Biochemist: The target is a glyoxalase/bleomycin resistance protein/dioxygenase from Acaryochloris. Our site mixes acidic side chains, aromatic rings and exposed backbone, so an antibody Fv must cover greasy surface while satisfying the polar groups it buries. We begin with these sequences.

Target: MTSTPKESMAQNQFSGLSPILNVSSIPTSIDYYVNVLGFQKDWDWGDPPTFASVSRDDVCIFLCQGAQGQPGTWISIFVADVDALFIDYKAKGAKIRQAPTNFSWGMREMNIEDPDGHRLRVGSATNEPSDGVPLCED

Starting Fv: VH: EVKLVESGGGLVKPGGSLKLSCTASGIFMGNFVTSWVRQIPEKRLEWVASINAIGENFYPDSVKGRFTISRDNVRNILYLQMSSLRSEDTALYYCARGTNLQYWGQGTLVTVSS VL: DIVMTQAAFSNPVTLGTSASISCRSTKSVTDSDGVNTLYWYLQKPGQSPQLLIYQLSNRASGVPDRFSSSGSGTDFTLRISRVEAEDVGVYYCAQNRDGRRTFGGGTKLEIK

Predicted complex (target, then binder):
């Protein structure tokens, strides 16, 4: 324990993160995130919309049409029970690239793809041994 | 841990004004839709204001023109400025976060009485 | 504004059995994006409301699978299988079509 860690941390504490994903179609991405992945549409901007927000619990994702990144971005999301979520996502037709798998870094993770090739690496902590399977790649 | 704590409630006369605060800790509120919802004890919940991440404000007709929602992103505080208060504005006022109103504070009581 | 109507009391239920709570709206709660903007909240005695169901049929995080919701048109039902003592409270339906959120009057769940 350092002598002044709380004072240093409190000065510029980071308090959140919202990834911005480059998408080809705002309506298509909203439909997938809302109806397949269980997010809520929060708002959109523009006429027709070129920017939008979807959220679930403490996770907020911005969607930008054709800009602010490239397709195929990877995001890591922590959830309480990845197995329960996997059952729900499979039933709703999510594009699952890798089913929940125990990895050597202490996480059980699944890999979900969105319409633009963005990847959601969704995981829960685990004490179980690694399954010895490599991380999903294309 | 994310916490929402309302304050600023109290007794005020009809026609008066009051400013409510909702202090958030554990997460930056400015990226989320945030709202005020009120409840008369043992009666209906009523949504009274929302503000989204790009600063658009929304109100029902019952309070439009009298209430103003605002946000201080530096201090991570949500406000409700209430004016021209009426007896029917007496309620417990909750702060809520998320478009789905998923997280709620404990409420602050506003009493409008002569 | 869309009016949400609920009975003030449910039929009393025995612990471990099923309960159903009804809600009716004066207009469709489906928004222009095709999203069913229907919500269910539970307010336990002395507590703030807590979200149970969003967008008609999605359970909020941490809500057990014995809670489910269904409906069509203007008629909606929250079903609680295997009612437990901690389920006592007032259940509110709500809609958020067009961002003008309104709540039902609440239905108190009673245990026999």
């Amino acid at each position: 324990m350092t002598s002044t860690p709380k004072e240093s941390m409190a000065q510029n504490q980071f308090s959140g993160l919202s990834p911005i994903l480059n998408v080809s179609s705002i309506p298509t991405s909203i439909d997938y995130y809302v109806n397949v992945l269980g997010f809520q549409k929060d708002w959109d901007w523009g006429d027709p919309p070129t920017f939008a927000s979807v959220s679930r619990d403490d996770v907020c994702i911005f969607l930008c049409q054709g800009a602010q990144g490239q397709p195929g971005t990877w995001i890591s999301i922590f959830v309480a029970d990845v197995d329960a979520l996997f059952i729900d996502y499979k039933a709703k037709g999510a594009k699952i690239r890798q089913a929940p798998t125990n990895f050597s870094w202490g996480m059980r993770e699944m890999n979900i793809e969105d319409p633009d090739g963005h990847r959601l690496r969704v995981g829960s902590a685990t004490n179980e041994p690694s399954d010895g399977v490599p991380l999903c790649e294309d | 841990e994310v916490k929402l704590v309302e304050s600023g409630g109290g007794l005020v006369k009809p026609g008066g004004s009051l400013k409510l605060s909702c202090t958030a800790s554990g997460i930056f509120m400015g990226n989320f839709v945030t709202s005020w919802v009120r409840q008369i004890p043992e009666k209906r919940l009523e949504w009274v204001a929302s503000i989204n991440a790009i600063g658009e404000n929304f109100y029902p007709d019952s309070v439009k023109g009298r209430f103003t929602i605002s946000r201080d992103n530096v201090r991570n505080i949500l406000y409700l400025q209430m004016s021209s208060l009426r007896s029917e504005d007496t309620a417990l006022y909750y702060c809520a976060r998320g478009t789905n109103l998923q997280y709620w504070g404990q409420g602050t009581l506003v009493t409008v009485s002569s | 504004d869309i009016v949400m109507t609920q009975a003030a009391f449910s039929n009393p239920v025995t612990l471990g059995t099923s309960a159903s709570i009804s809600c009716r709206s004066t207009k469709s709660v489906t928004d222009s994006d095709g999203v069913n903007t229907l919500y269910w909240y539970l307010q336990k005695p002395g507590q703030s409301p807590q979200l149970l169901i969003y967008q008609l049929s999605n359970r909020a995080s941490g809500v057990p699978d014995r809670f489910s919701s269904s409906g069509s048109g203007t008629d909606f039902t929250l079903r609680i299988s295997r009612v437990e003592a901690e389920d006592v409270g007032v259940y509110y339906c709500a809609q958020n079509r067009d961002g003008r959120r309104t709540f039902g009057g609440g239905t108190k769940l009673e245990i026999k």

Structural biologist: Every structure and effect here is predicted, and none rests on a binding measurement. Numbering is sequential along each chain. Each mutant is compared with the reference, the best design so far.

Biochemist: Would heavy-chain T99->Y bind more weakly than the starting design, or more strongly?

Structural biologist: Far more weakly, by prediction. This CDR-H3 threonine lies against target Q40 and hydrogen-bonds to D42. Tyrosine yields no reliable bound structure, so crowding by its ring is only a guess.

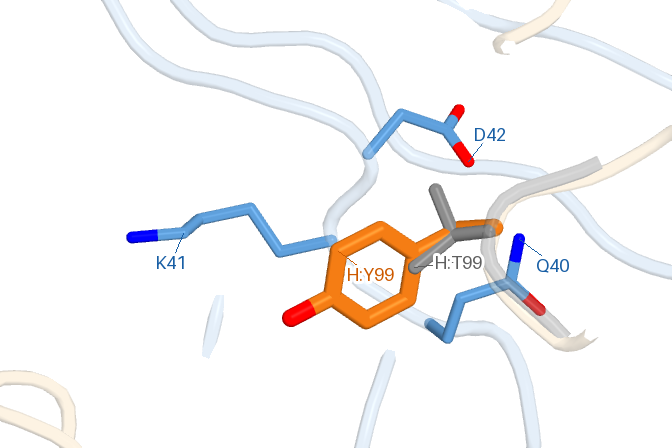
Heavy-chain T99->Y near target Q40, K41 and D42, with the old side chain gray, the new orange and target residues blue. Here and below, any dashes link polar atoms that lie close in one sampled model; the text counts only contacts that most of the models share.

Biochemist: Heavy-chain T99->N with light-chain V35->I: good idea or bad?

Structural biologist: Good: predicted affinity rises, and this becomes the reference. Asparagine hydrogen-bonds to the backbone of target K41 and D42, as suits an amide beside a strand. In CDR-L1, valine only grazed target V34, whereas the longer isoleucine rests against V34 and K41. Either edit could be responsible.

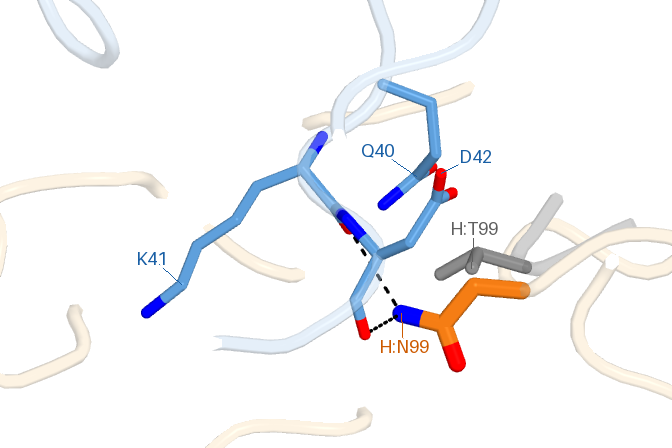
Heavy-chain T99->N beside target Q40, K41 and D42.

Biochemist: Which way does affinity move with light-chain D33->F?

Structural biologist: Upward, in the model, so we keep it. The CDR-L1 aspartate formed a salt bridge with target K41 but sat near the like-charged D44. Phenylalanine nestles against both, plus P27, I30 and P49. Covering nonpolar surface and relieving repulsion apparently outweigh losing that bridge and another from light-chain D31.

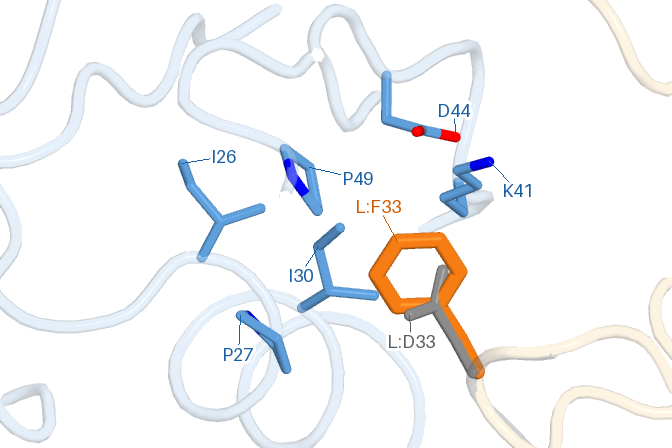
Light-chain D33->F among target P27, I30, K41, D44 and P49.

Biochemist: Is the effect of light-chain Y39->N with Y54->W positive, negative or null?

Structural biologist: Predicted null, so the reference stays. Position 39 loses its hydrogen bond to target Q40. At framework position 54, tryptophan gives up a hydrogen bond to the target's G38 backbone but lies against F39 and Q40. New packing may offset the lost bonds.

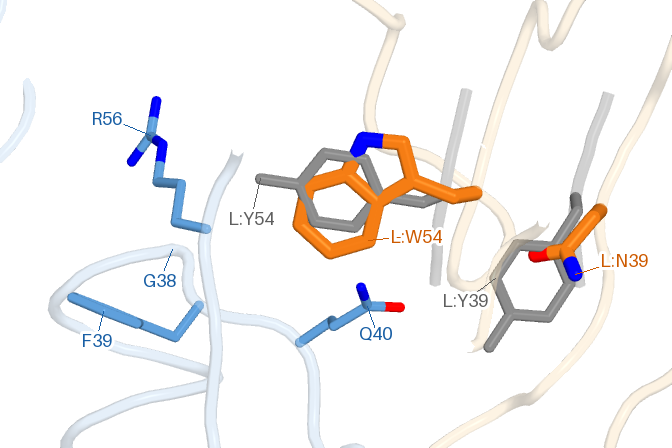
Light-chain Y54->W and Y39->N near target G38, F39 and Q40.

Biochemist: What is the net effect of heavy-chain G98->N with light-chain G99->N?

Structural biologist: Essentially none is predicted. Neither CDR3 glycine had a steady contact. Heavy-chain N98 gains a hydrogen bond to the target's D57 backbone while neighboring R97 loses one, which looks like an even trade. Light-chain N99 makes no lasting contact.

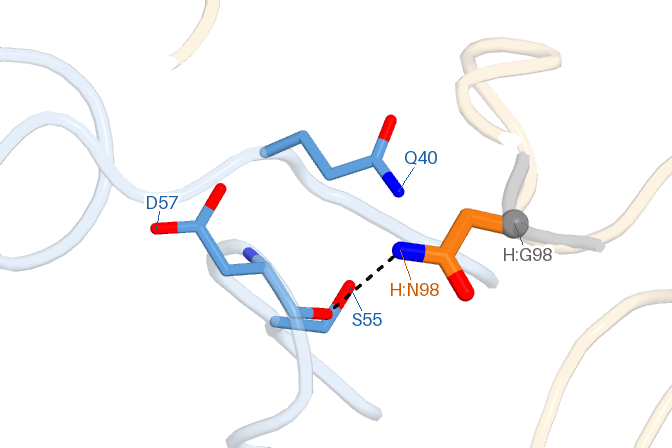
Heavy-chain G98->N near target Q40, S55 and D57.

Biochemist: Does the Fv attach better after heavy-chain G55->E and Q102->L?

Structural biologist: Yes, it is expected to, and both carry forward. In CDR-H3, leucine replaces a hydrogen bond to target D57 with packing against it, and heavy-chain F32, V33 and Y103 gain packing too. Position 55 in CDR-H2 has no steady contact before or after. That points toward the leucine, without isolating it.

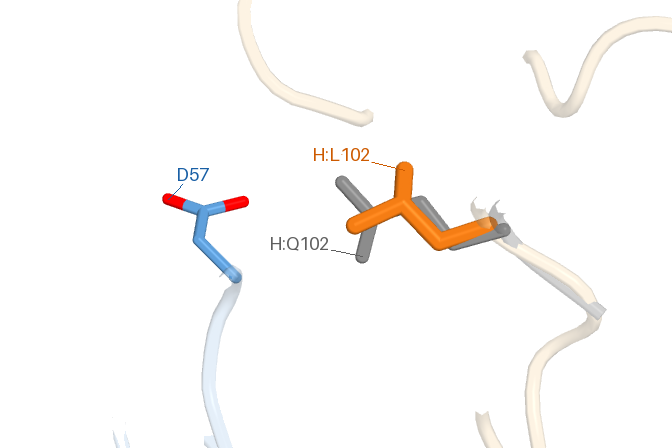
Heavy-chain Q102->L beside target D57.

Biochemist: Weaker or stronger with heavy-chain A53->Q and L102->N?

Structural biologist: Weaker, the model says. In CDR-H2, glutamine retains alanine's contacts with target W43 and F62 and adds hydrogen bonds to W43 and S53. But asparagine hardly reaches target D57, and heavy-chain F32 loses some packing. The new bonds evidently don't compensate.

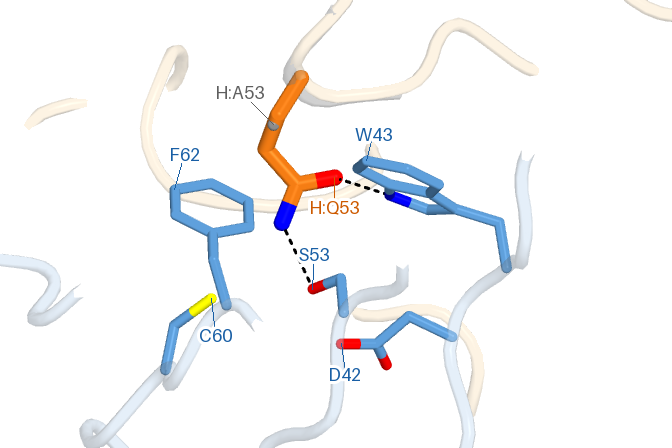
Heavy-chain A53->Q near target W43, S53 and F62.

Biochemist: Is heavy-chain F28->N a good idea?

Structural biologist: Neither good nor bad; predicted binding holds steady. The CDR-H1 ring lay against target S15 and G16, while asparagine hydrogen-bonds to the S15 backbone. This loop seems to accept either kind of contact.

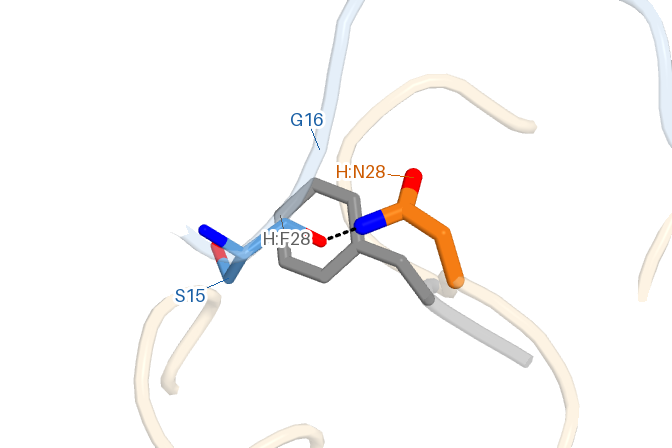
Heavy-chain F28->N beside target S15 and G16.

Biochemist: Where does affinity go with heavy-chain N99->D and light-chain Y39->R?

Structural biologist: Downward, by prediction. Aspartate loses the hydrogen bonds to the target's K41 and D42 backbone; it lacks the amide's donor and puts negative charge beside D42. Arginine merely brushes target Q40, which tyrosine bonded to. Both could contribute.

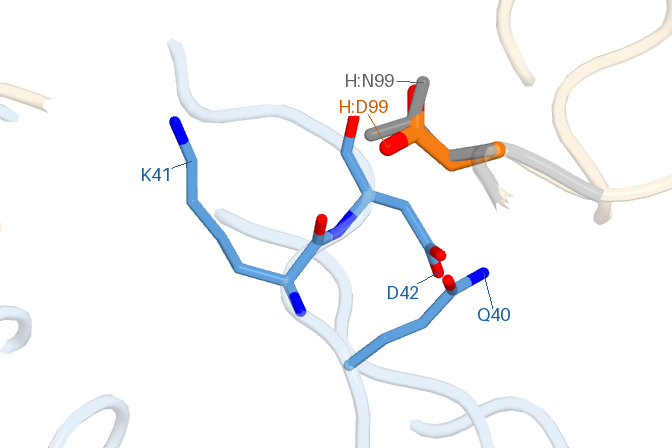
Heavy-chain N99->D beside target Q40, K41 and D42.

Biochemist: Positive, negative or null for light-chain Y39->L with S61->N?

Structural biologist: Negative, as computed. Asparagine preserves serine's hydrogen bond from CDR-L2 to target D57, but leucine loses target Q40, and heavy-chain N99, L102 and Y103 all shed packing. The earlier mutant lacking this tyrosine held level, so the wider loosening may matter more.

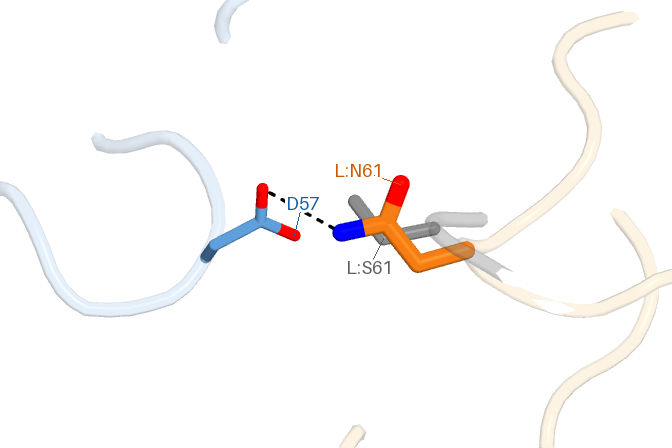
Light-chain S61->N beside target D57.

Biochemist: And the net effect of heavy-chain L102->I with light-chain S61->D?

Structural biologist: A large predicted loss. Isoleucine, branching nearer the backbone, loses leucine's contact with target D57. Aspartate replaces a hydrogen bond to that same residue with a like charge. Repulsion probably compounds the lost packing.

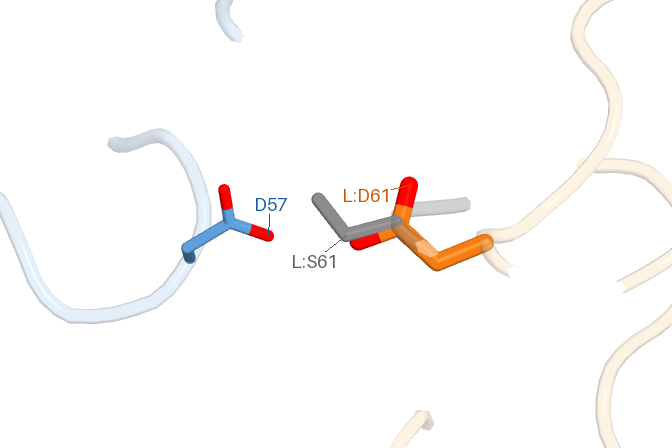
Light-chain S61->D beside target D57.

Biochemist: Does it attach better with heavy-chain N52->T and Y103->T?

Structural biologist: No, about as before in the model. Threonine 52 sits against target W43 as asparagine did. Threonine 103 loses tyrosine's hydrogen bond and packing with target D58, which seem dispensable here, perhaps because heavy-chain R97 retains its salt bridge to D58.

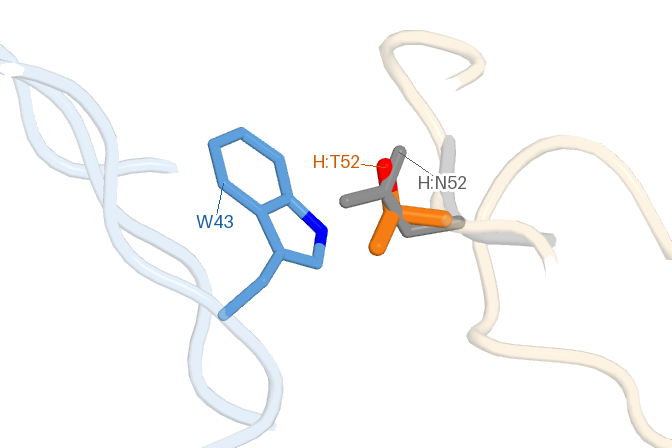
Heavy-chain N52->T beside target W43.

Biochemist: Would heavy-chain N31->P with L102->A be weaker or stronger?

Structural biologist: Predicted weaker. The CDR-H1 asparagine hydrogen-bonded to target S18 and the L17 backbone. Proline touches target C60 and F62 but has no donor to offer. Alanine is apparently too short to reach target D57, so either edit may cost something.

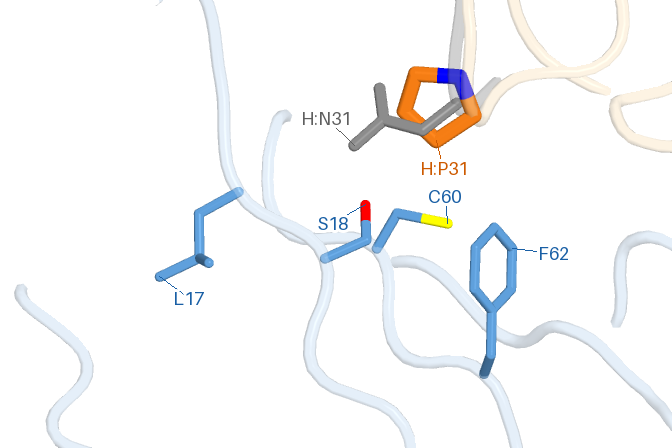
Heavy-chain N31->P near target L17, S18, C60 and F62.

Biochemist: Light-chain S57->T: good or bad?

Structural biologist: Neither; computed binding is about the same. Neither side chain at this CDR-L2 position stays in contact with the target, so the extra methyl probably has little to act on.

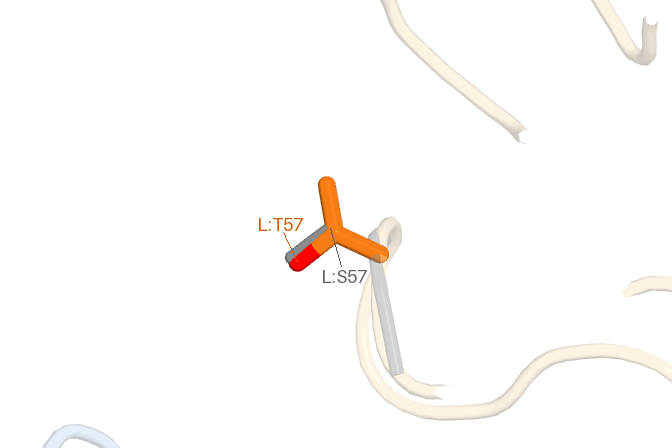
Light-chain S57->T, with no target residue close enough to draw.

Biochemist: Which direction with heavy-chain F32->L and light-chain F33->Y?

Structural biologist: Sharply downward, in the prediction. The CDR-H1 phenylalanine spanned target S55, D58, V59 and C60; leucine keeps only C60, and its neighbors lose contacts too. Tyrosine keeps most of the light-chain ring's packing, losing target P49 but hydrogen-bonding to D44. I suspect the leucine, though the pair can't be separated.

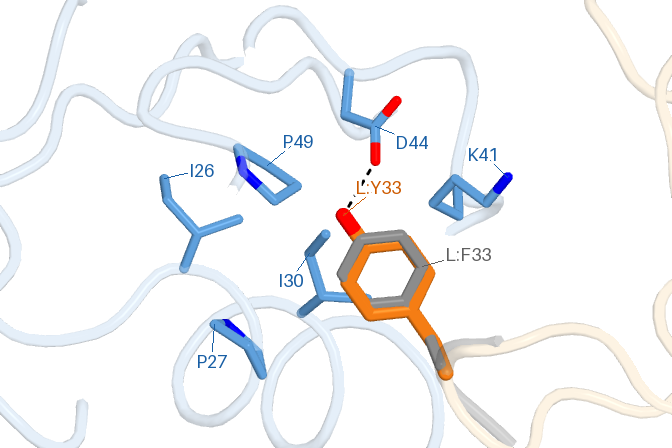
Light-chain F33->Y among target P27, I30, K41, D44 and P49.

Biochemist: Are heavy-chain F28->Y and N31->P positive, negative or null?

Structural biologist: Negative, by prediction. Tyrosine keeps target S15 but loses G16, and proline again forfeits the hydrogen bonds to target L17 and S18. Since position 28 tolerated asparagine, proline is the likelier cause.

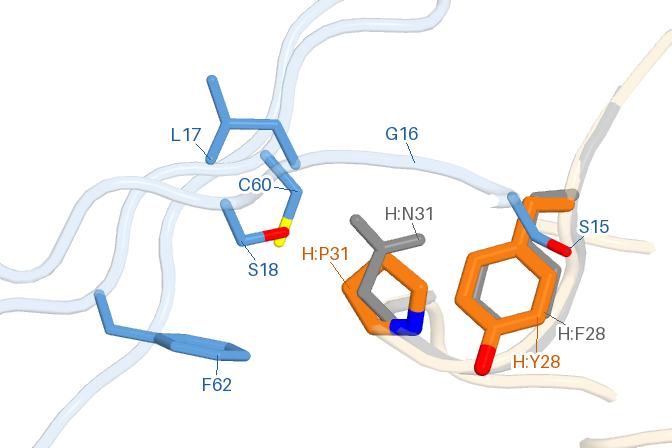
Heavy-chain N31->P and F28->Y near target S15, G16, L17 and S18.

Biochemist: What is the net effect of heavy-chain N31->V with I54->R?

Structural biologist: A large modelled loss. Valine contacts target C60 and F62 but cannot make asparagine's hydrogen bonds. In CDR-H2, arginine lies against target W43 and W45 as isoleucine did, yet brings a charge with no salt bridge. Heavy-chain F28 and F32 also lose packing, so the cause may be shared.

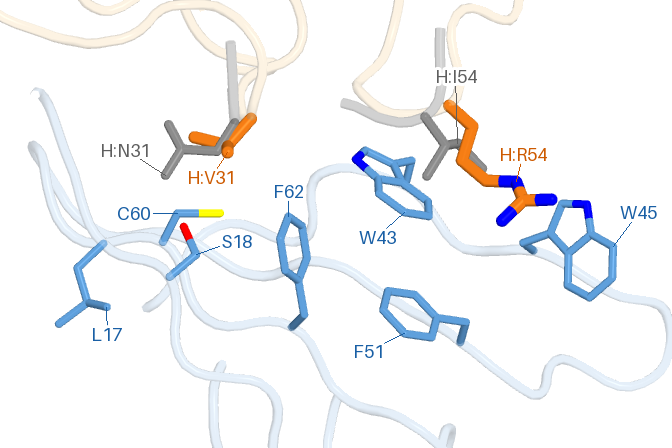
Heavy-chain N31->V and I54->R near target L17, S18, W43 and W45.

Biochemist: Which design is best overall?

Structural biologist: The one with heavy-chain G55->E, T99->N and Q102->L plus light-chain D33->F and V35->I. It is predicted to bind far better than the start, with a confidently modelled interface.

Final Fv: VH: EVKLVESGGGLVKPGGSLKLSCTASGIFMGNFVTSWVRQIPEKRLEWVASINAIEENFYPDSVKGRFTISRDNVRNILYLQMSSLRSEDTALYYCARGNNLLYWGQGTLVTVSS VL: DIVMTQAAFSNPVTLGTSASISCRSTKSVTDSFGINTLYWYLQKPGQSPQLLIYQLSNRASGVPDRFSSSGSGTDFTLRISRVEAEDVGVYYCAQNRDGRRTFGGGTKLEIK

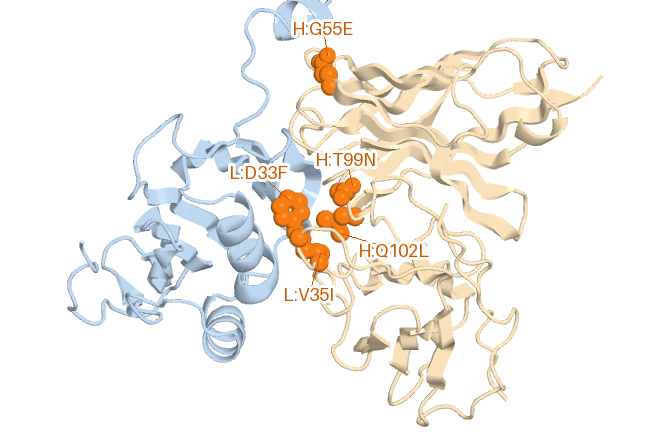
The final complex, target pale blue and binder pale orange, with side chains that differ from the start as orange spheres.

Biochemist: So what does this target want from a binder?

Structural biologist: The predictions favor phenylalanine at light-chain 33, over the target's P27, I30 and P49; that is the one gain traced to a single edit. From paired edits, they suggest isoleucine at light-chain 35 against target V34, and heavy-chain asparagines at 99, for the target's K41 and D42 backbone, and 31, for L17 and S18. They also lean toward heavy-chain phenylalanine at 32 near target C60, isoleucine at 54 on the tryptophans, and leucine at 102 against D57. Heavy-chain R97 keeps its salt bridge to target D58, though no edit tests it.

Heavy-chain 28, 52 and 103 and light-chain 57 look more forgiving. The predictions discourage tyrosine at heavy-chain 99, nonpolar replacements at heavy-chain 31, and aspartates placed beside the target's D42, D44 or D57.